# Designing a minibinder for a bacterial nucleotidyl transferase domain

The target is a bacterial protein containing a polymerase nucleotidyl transferase domain, and the sequence here may be only one domain of it. The binding site spans helices, strands and loops, mixing hydrophobic side chains, exposed backbone and charged groups.

Target sequence: MIDLNKIKSILIQLKPELLLKYPIASIGLFGSVVRDDFNTNSDIDIIVDFNGNIGIEFVTLAEELEQKLNRKVDLVSRGGIKQKYFNVIEPEIIYV

Starting binder, 64 residues: MTIAEQLKKLYEEDPELFDEIANKYTYRELGGREALTAILDAFRLAKENGVDAETAIEEYEANQ

The two are predicted to dock like this:
Amino acid sequence: MIDLNKIKSILIQLKPELLLKYPIASIGLFGSVVRDDFNTNSDIDIIVDFNGNIGIEFVTLAEELEQKLNRKVDLVSRGGIKQKYFNVIEPEIIYV
Amino acid sequence: MTIAEQLKKLYEEDPELFDEIANKYTYRELGGREALTAILDAFRLAKENGVDAETAIEEYEANQ
């Protein structure tokens, strides 16, 4: 099973090219992948803080991450989540 | 056809409407697959009812 350390390594390797293609300020992992309830059927929860407007790029970024991680990705925009929810996940976020 | 493929086709149909709806969902709601589904359904609602992005989003969310 792919684990947190492998996922982090892949994202660290991808980050430079993603920053060239997308207006990304930060990218992090949260959810089951950073907790002990991650399993073979879990989506990888990724939070991204964008420093510009995006439209179709949200879809293409999610698709690219899924292809590179060979796993379903649940991509969340930092600017798009409610503060109450961000407060819950913030302590567990692992930024790459 | 995957949801990503469906969304790309909608983008080709009306890029301005798509980006307006998608941007609101990337900055409004907790995301992931729910955001992709919301974008898809709100776009189709806008086209079917002949309404703008803001109205379509309001109508979609009223039915959730």

Every structure and every verdict on binding comes from computation, not measurement.

In the starting model, binder helix 1 lies against target I56, V59 and E63. Helix 2 runs past target G55 and F58, the following loop reaches target D74, V76 and G80, and helix 3 also meets target F58. Each step mutates the parent, meaning the best design so far. Target residues are labelled as such, and all others are the binder's.

## Step 1: N23K/T26P

Q: What happens with lysine at 23 and proline at 26, both in helix 2?

A: The variant is predicted to bind worse, and it cannot be placed reliably on the target. N23 only grazes the site, but T26 rests against target F58 and hydrogen-bonds through its backbone to target S77 and G80. Proline may distort that backbone, though the lysine could also contribute.

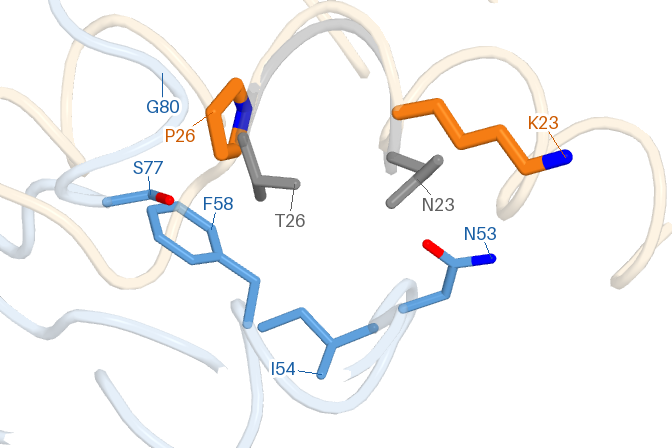
N23K/T26P overlaid on the parent's pose near target I54, F58 and S77, with old side chains gray, new ones orange and target residues blue. These views use one predicted model apiece and draw its polar contacts as dashes; the description keeps to bonds found in a majority of the models.

## Step 2: N23R/T26F

Q: How do arginine and phenylalanine fare at the same positions?

A: They are predicted to weaken binding, again without a trustworthy pose. A ring may be too bulky for the space threonine fills beside target F58, but its effect cannot be separated from the arginine's.

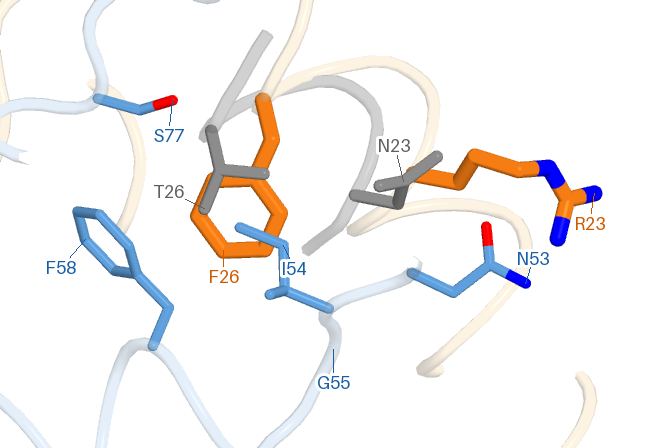
N23R/T26F with target N53, I54, F58 and S77.

## Step 3: A22T

Q: What does threonine do in place of A22 in helix 2?

A: It is predicted to impair binding, and the pose becomes uncertain. A22 lies against target G55. A glycine lets a helix approach closely, so there is probably little room for a branched side chain.

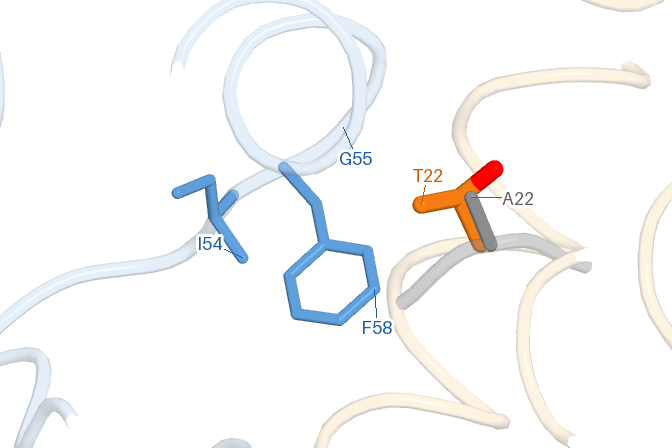
A22T with target I54, G55 and F58.

## Step 4: A4F

Q: And phenylalanine in place of A4 in helix 1?

A: This design is predicted to bind far better. Alanine scarcely reaches target V59 and E63, whereas the ring lies across target A62, E63 and E66. It plausibly buries unused helix surface, including the nonpolar stems of the glutamates. F18 and L36 also gain contact with target V59. A4F is carried forward.

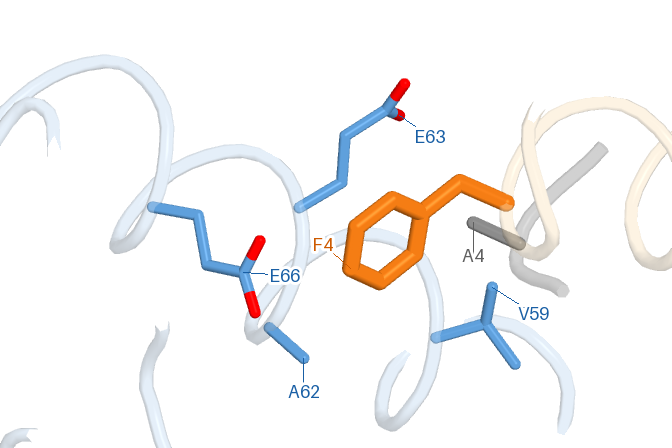
A4F with target V59, A62, E63 and E66.

## Step 5: Y25E/L36H

Q: What follows from glutamate at 25 in helix 2 and histidine at 36 in helix 3?

A: The pair is predicted to weaken binding. Neither residue at 25 holds a lasting target contact. H36 stays against target F58 and adds a hydrogen bond to its backbone, but gives up leucine's contact with target V59. T26 also loses its bond to target S77. Neither mutation can be blamed alone.

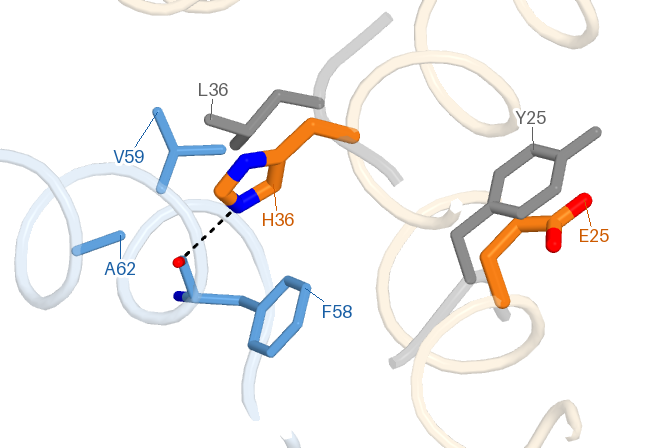
Y25E/L36H with target F58, V59 and A62.

## Step 6: T26V/R28S

Q: How does the parent respond to valine at 26 and serine at loop position 28?

A: It is predicted to bind better. Valine keeps threonine's contacts with target I54 and F58 and adds target F50, although the backbone bonds to target S77 and G80 disappear. Swapping a hydroxyl for a methyl plausibly suits this hydrophobic patch. Position 28 only brushes target G80 either way, yet may share the credit. Both mutations are kept.

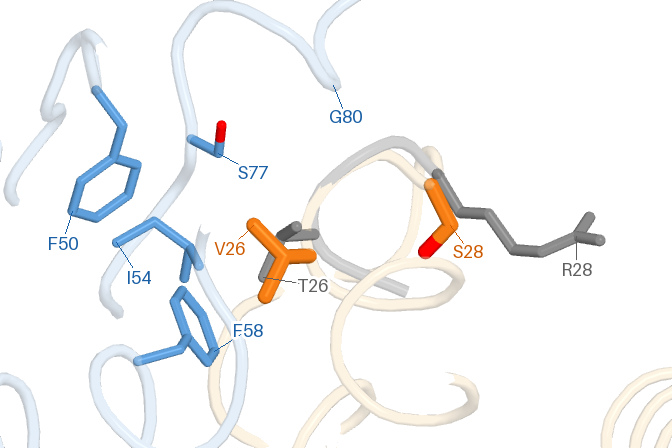
T26V/R28S with target F50, I54, F58, S77 and G80.

## Step 7: Y27F/R33F

Q: What about phenylalanines at 27 in helix 2 and 33 in the loop?

A: These are predicted to impair binding. F27 touches target G79 just as tyrosine does. Position 33 trades a salt bridge with target E66 for contact with target K72 and a backbone bond to target D74. The lost charge is the likelier cause.

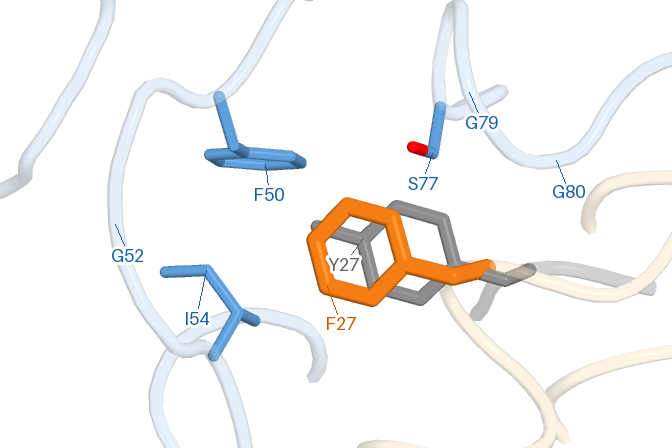
Y27F, one of the pair, with target F50, I54 and G79.

## Step 8: Y27F/L36H

Q: What happens when Y27F is paired with L36H?

A: Together they are predicted to improve binding. F27 moves from target G79 onto target F50 and I54, a hydrophobic setting that may favor losing the hydroxyl. H36 hydrogen-bonds to the backbone of target F58 while still touching both target F58 and V59. V26 regains its backbone bond to target G80.

Each mutation has appeared in a losing pair, so a pair's result need not describe its members. Both enter the parent.

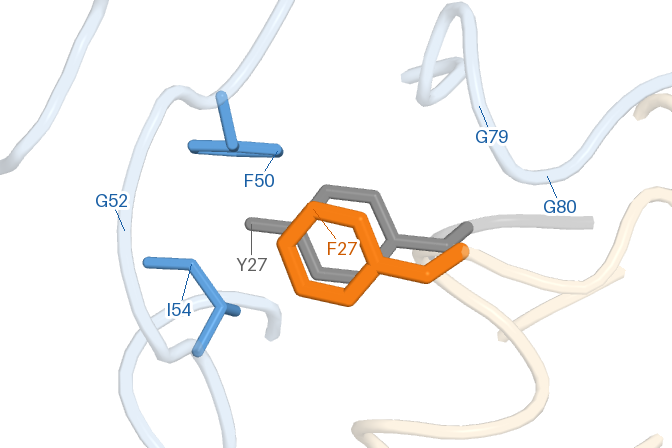
Y27F with target F50, I54 and G79, the old binder overlaid on the new pose.

## Step 9: R33E

Q: What does reversing the charge at loop position 33 do?

A: The variant is predicted to bind far worse. In this parent, R33 forms salt bridges with target D45 and D74, lies against target V76 and Y85, and hydrogen-bonds to that tyrosine. Glutamate replaces all this with a salt bridge to target K72. The acidic patch apparently prefers a long, positive side chain.

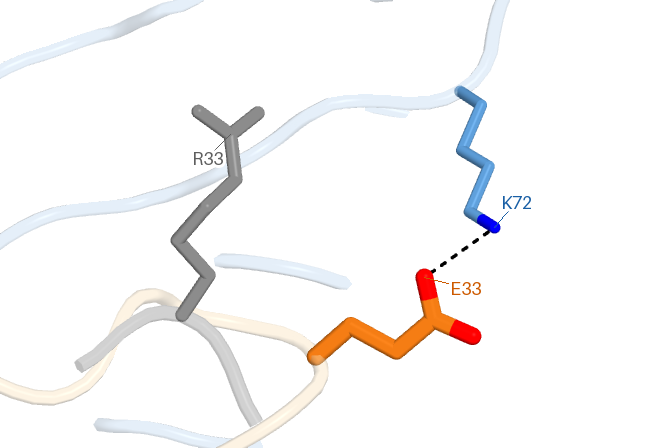
R33E with target K72, the old binder overlaid on the new pose.

## Step 10: K8V/S28K

Q: How do valine at 8 in helix 1 and lysine at 28 fare?

A: They are predicted to weaken binding greatly. Valine cannot make K8's salt bridge to target E63, and K28 loses serine's backbone bond to target G79. F4 also slips off target A62 and E66. Either mutation, or both, could be responsible.

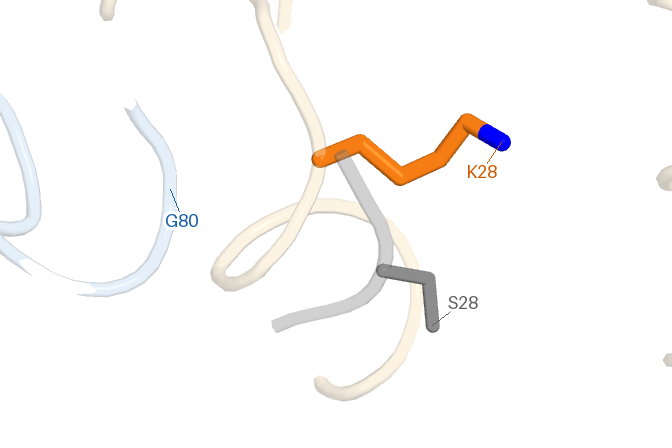
S28K with target G80, the old binder overlaid on the new pose.

## Step 11: G31D/I39G

Q: What if loop position 31 becomes aspartate and 39 in helix 3 becomes glycine?

A: This is predicted to impair binding severely. G31 makes backbone hydrogen bonds with target G80 and K82, I39 leans on target F58, and neither replacement keeps a stable contact. The loop may need glycine's flexibility, while glycine at 39 removes hydrophobic surface and may loosen the helix.

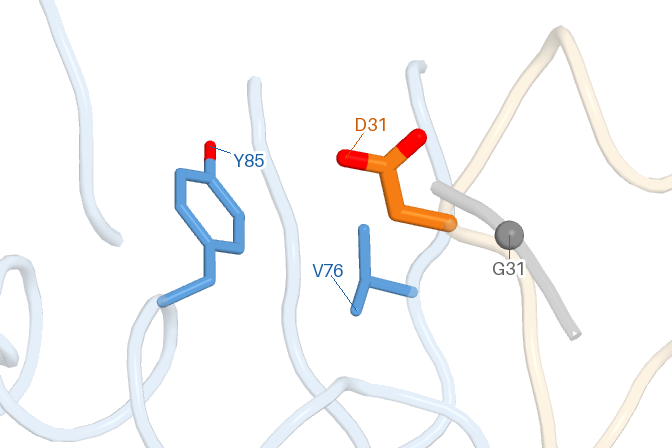
G31D with target V76 and Y85, the old binder overlaid on the new pose.

## Step 12: F27L

Q: How does leucine compare with phenylalanine at 27?

A: With leucine, the design is predicted to bind far worse. The side chain leaves target F50 and I54 and only skims target G79 and G80. Neighboring V26 loses contacts with target F50, S77 and G80. Hydrophobicity alone seems insufficient, and the ring's reach and flat shape probably matter.

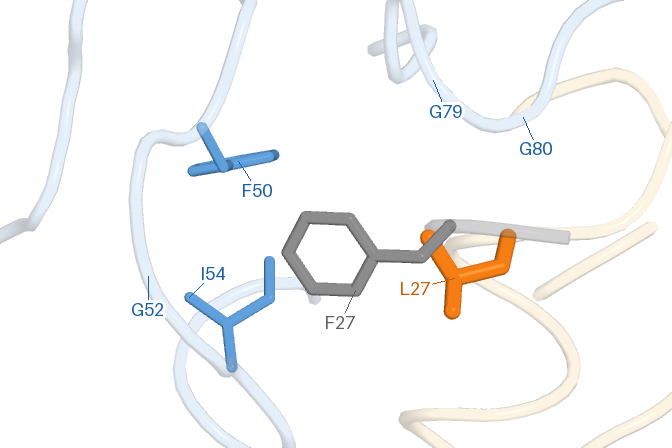
F27L with target F50, I54, G79 and G80.

## Step 13: L7E/E29R

Q: What comes of glutamate at 7 in helix 1 and arginine at loop position 29?

A: The combination is predicted to weaken binding. E7 still touches target V59, but sets a charge against a nonpolar residue. R29 loses glutamate's backbone bond to target G79 and its contact with target I81. R33's salt bridges to target D45 and D74 also vanish, suggesting a rearranged loop.

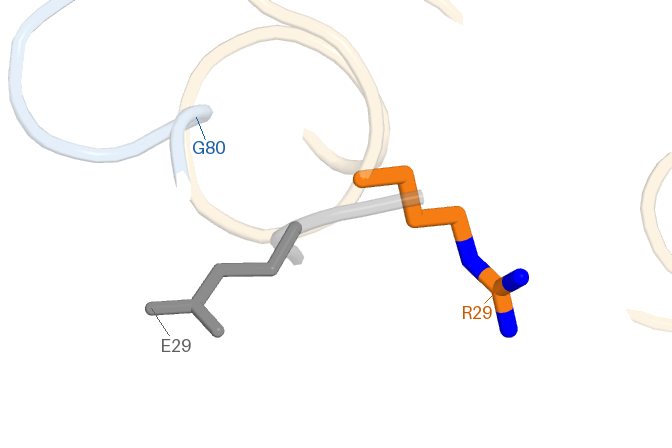
E29R with target G80, the old binder overlaid on the new pose.

## Step 14: Y25H/I39V

Q: And histidine at 25 with valine at 39?

A: The result is predicted to bind much worse. Position 25 remains marginal to target G80, while the shorter V39 no longer reaches target F58. The pose shifts, and D19 loses its hold on target G55 and I56. As in step 11, shortening I39 accompanies a large loss, though it is not the only change.

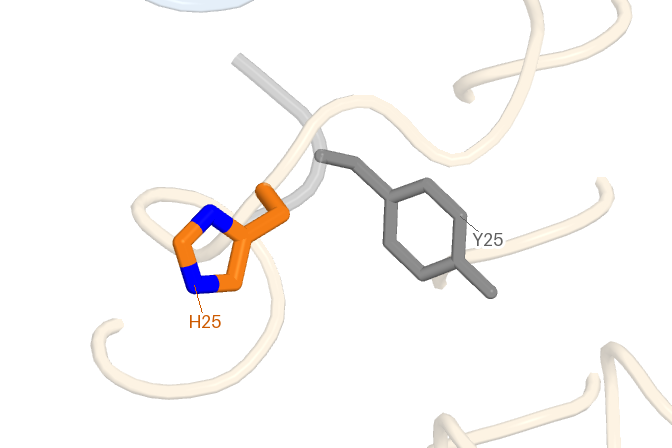
Y25H, the old binder overlaid on the new pose, with no target residue near enough to draw.

## Step 15: Y25F

Q: What does removing just the hydroxyl of Y25 do?

A: It is predicted to impair binding. Both rings hardly meet target G80, so direct contacts do not explain the result. The effect may be indirect, since G31 loses its backbone bond to target K82 and R33 leaves target V76.

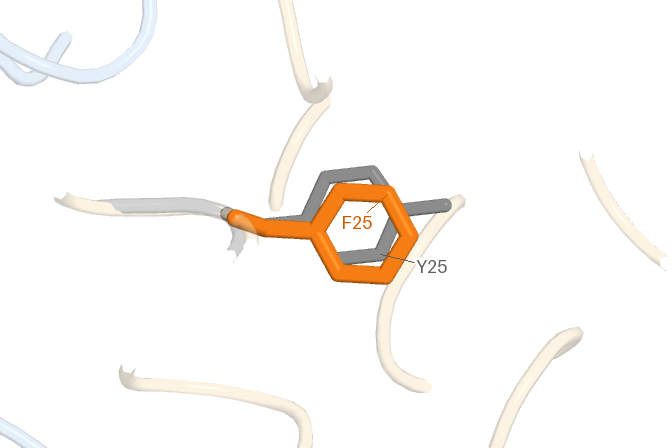
Y25F, with no target residue near enough to draw.

## Step 16: F18W/N23P

Q: How does helix 2 take tryptophan at 18 and proline at 23?

A: The mutations are predicted to weaken binding sharply. W18 keeps contact with target I56 and V59 and adds target G55, but P23 loses asparagine's hydrogen bond to the backbone of target I54. The pose moves, and D19 and A22 leave target G55. A proline kink, the larger ring, or both may displace the helix.

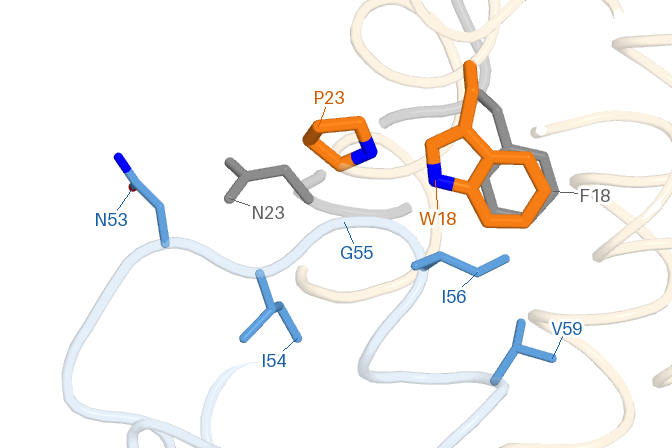
F18W/N23P with target I54, G55, I56 and V59.

## Step 17: Y11I/G31L

Q: What happens with isoleucine at 11 in helix 1 and leucine at 31?

A: This design is predicted to bind far worse, and no dependable pose emerges. In the parent, Y11 covers target I56 and G31 bonds to the backbone of target G80 and K82. A side chain at 31 may obstruct that approach, consistent with step 11, but losing the tyrosine could also matter.

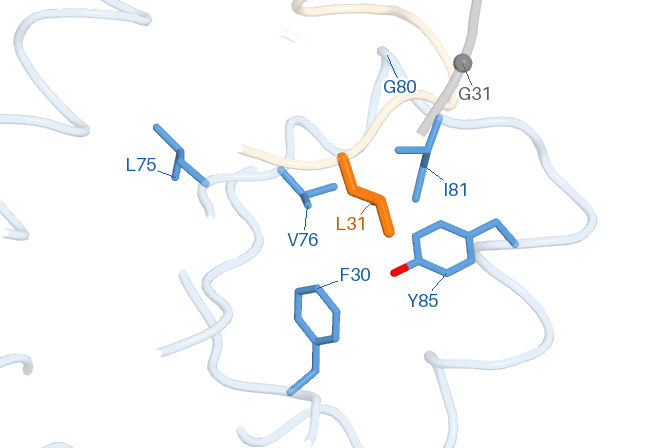
G31L overlaid on the parent's pose, with target V76, G80, I81 and Y85.

## Step 18: V26H/F27T

Q: What about histidine at 26 and threonine at 27?

A: They are predicted to impair binding greatly. H26 gains a side-chain hydrogen bond to target S77 but loses target F50, and T27 leaves target F50 and I54. S28 and E29 lose their backbone bonds to target G79. The new polar contact seems poor compensation for the lost hydrophobic ones.

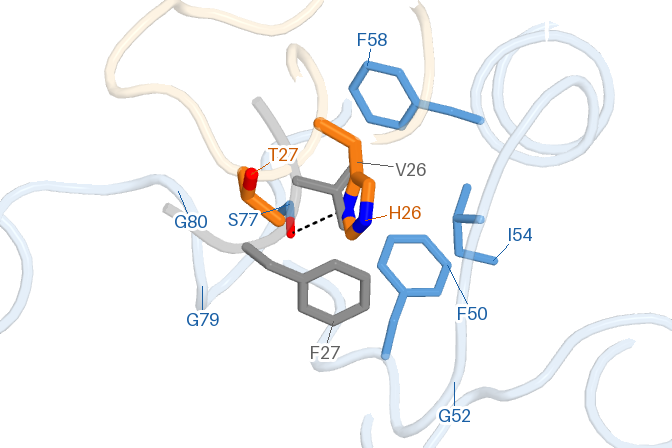
V26H/F27T with target F50, I54, F58 and S77.

## Step 19: E29D/H36N

Q: How do aspartate at 29 and asparagine at 36 fare?

A: The pair is predicted to bind far worse. D29 exchanges contacts with target G79 and I81 for a backbone bond to target G80 and a salt bridge to target K82. N36 loses the hydrogen bond to target F58 and largely withdraws from target F58 and V59. F27 also leaves target F50. Both shorter side chains may contribute.

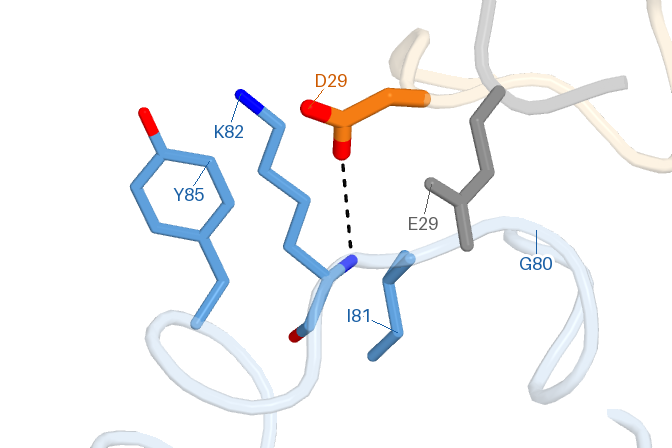
E29D with target G80, I81 and K82, the old binder overlaid on the new pose.

## The resulting design

The best design is that of step 8, carrying A4F/T26V/Y27F/R28S/L36H. It is predicted to bind far better than the start, with a confidently modelled interface.

Final sequence: MTIFEQLKKLYEEDPELFDEIANKYVFSELGGREAHTAILDAFRLAKENGVDAETAIEEYEANQ

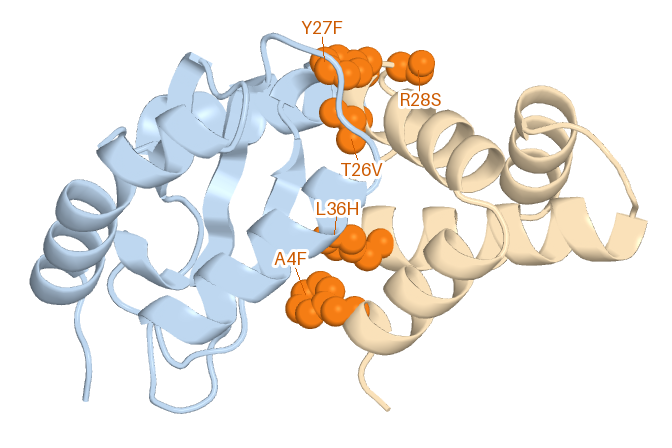
The final complex, with the target pale blue, the binder pale orange and side chains that differ from the start as orange spheres.

## What this target wants from a binder

The predictions favor hydrophobic cover for target F50, I54 and F58, supplied by a compact valine at 26, phenylalanine at 27 and isoleucine at 39. Histidine at 36 fits alongside, combining surface contact with a hydrogen bond to the target backbone. Of these, only the ring at 27 is supported by a single mutation.

Along the target helix, they favor an aromatic ring at 4, over target A62, E63 and E66, and a small alanine at 22, facing target G55. The best model also keeps L7, Y11 and F18 against target I56 and V59, K8 paired with target E63, and D19 and N23 bonded to the target backbone.

In the loop, they favor arginine at 33 for target D45 and D74, and a backbone from 28 to 31 that can hydrogen-bond with target G79, G80 and K82, probably helped by glycine at 31.

They disfavor threonine at 22, leucine at 27, a negative charge at 33, and phenylalanine for Y25, despite that residue's slight contact. Evidence from paired mutations also warns against proline in helix 2, bulky residues at 26, a side chain at 31 and anything shorter at 39.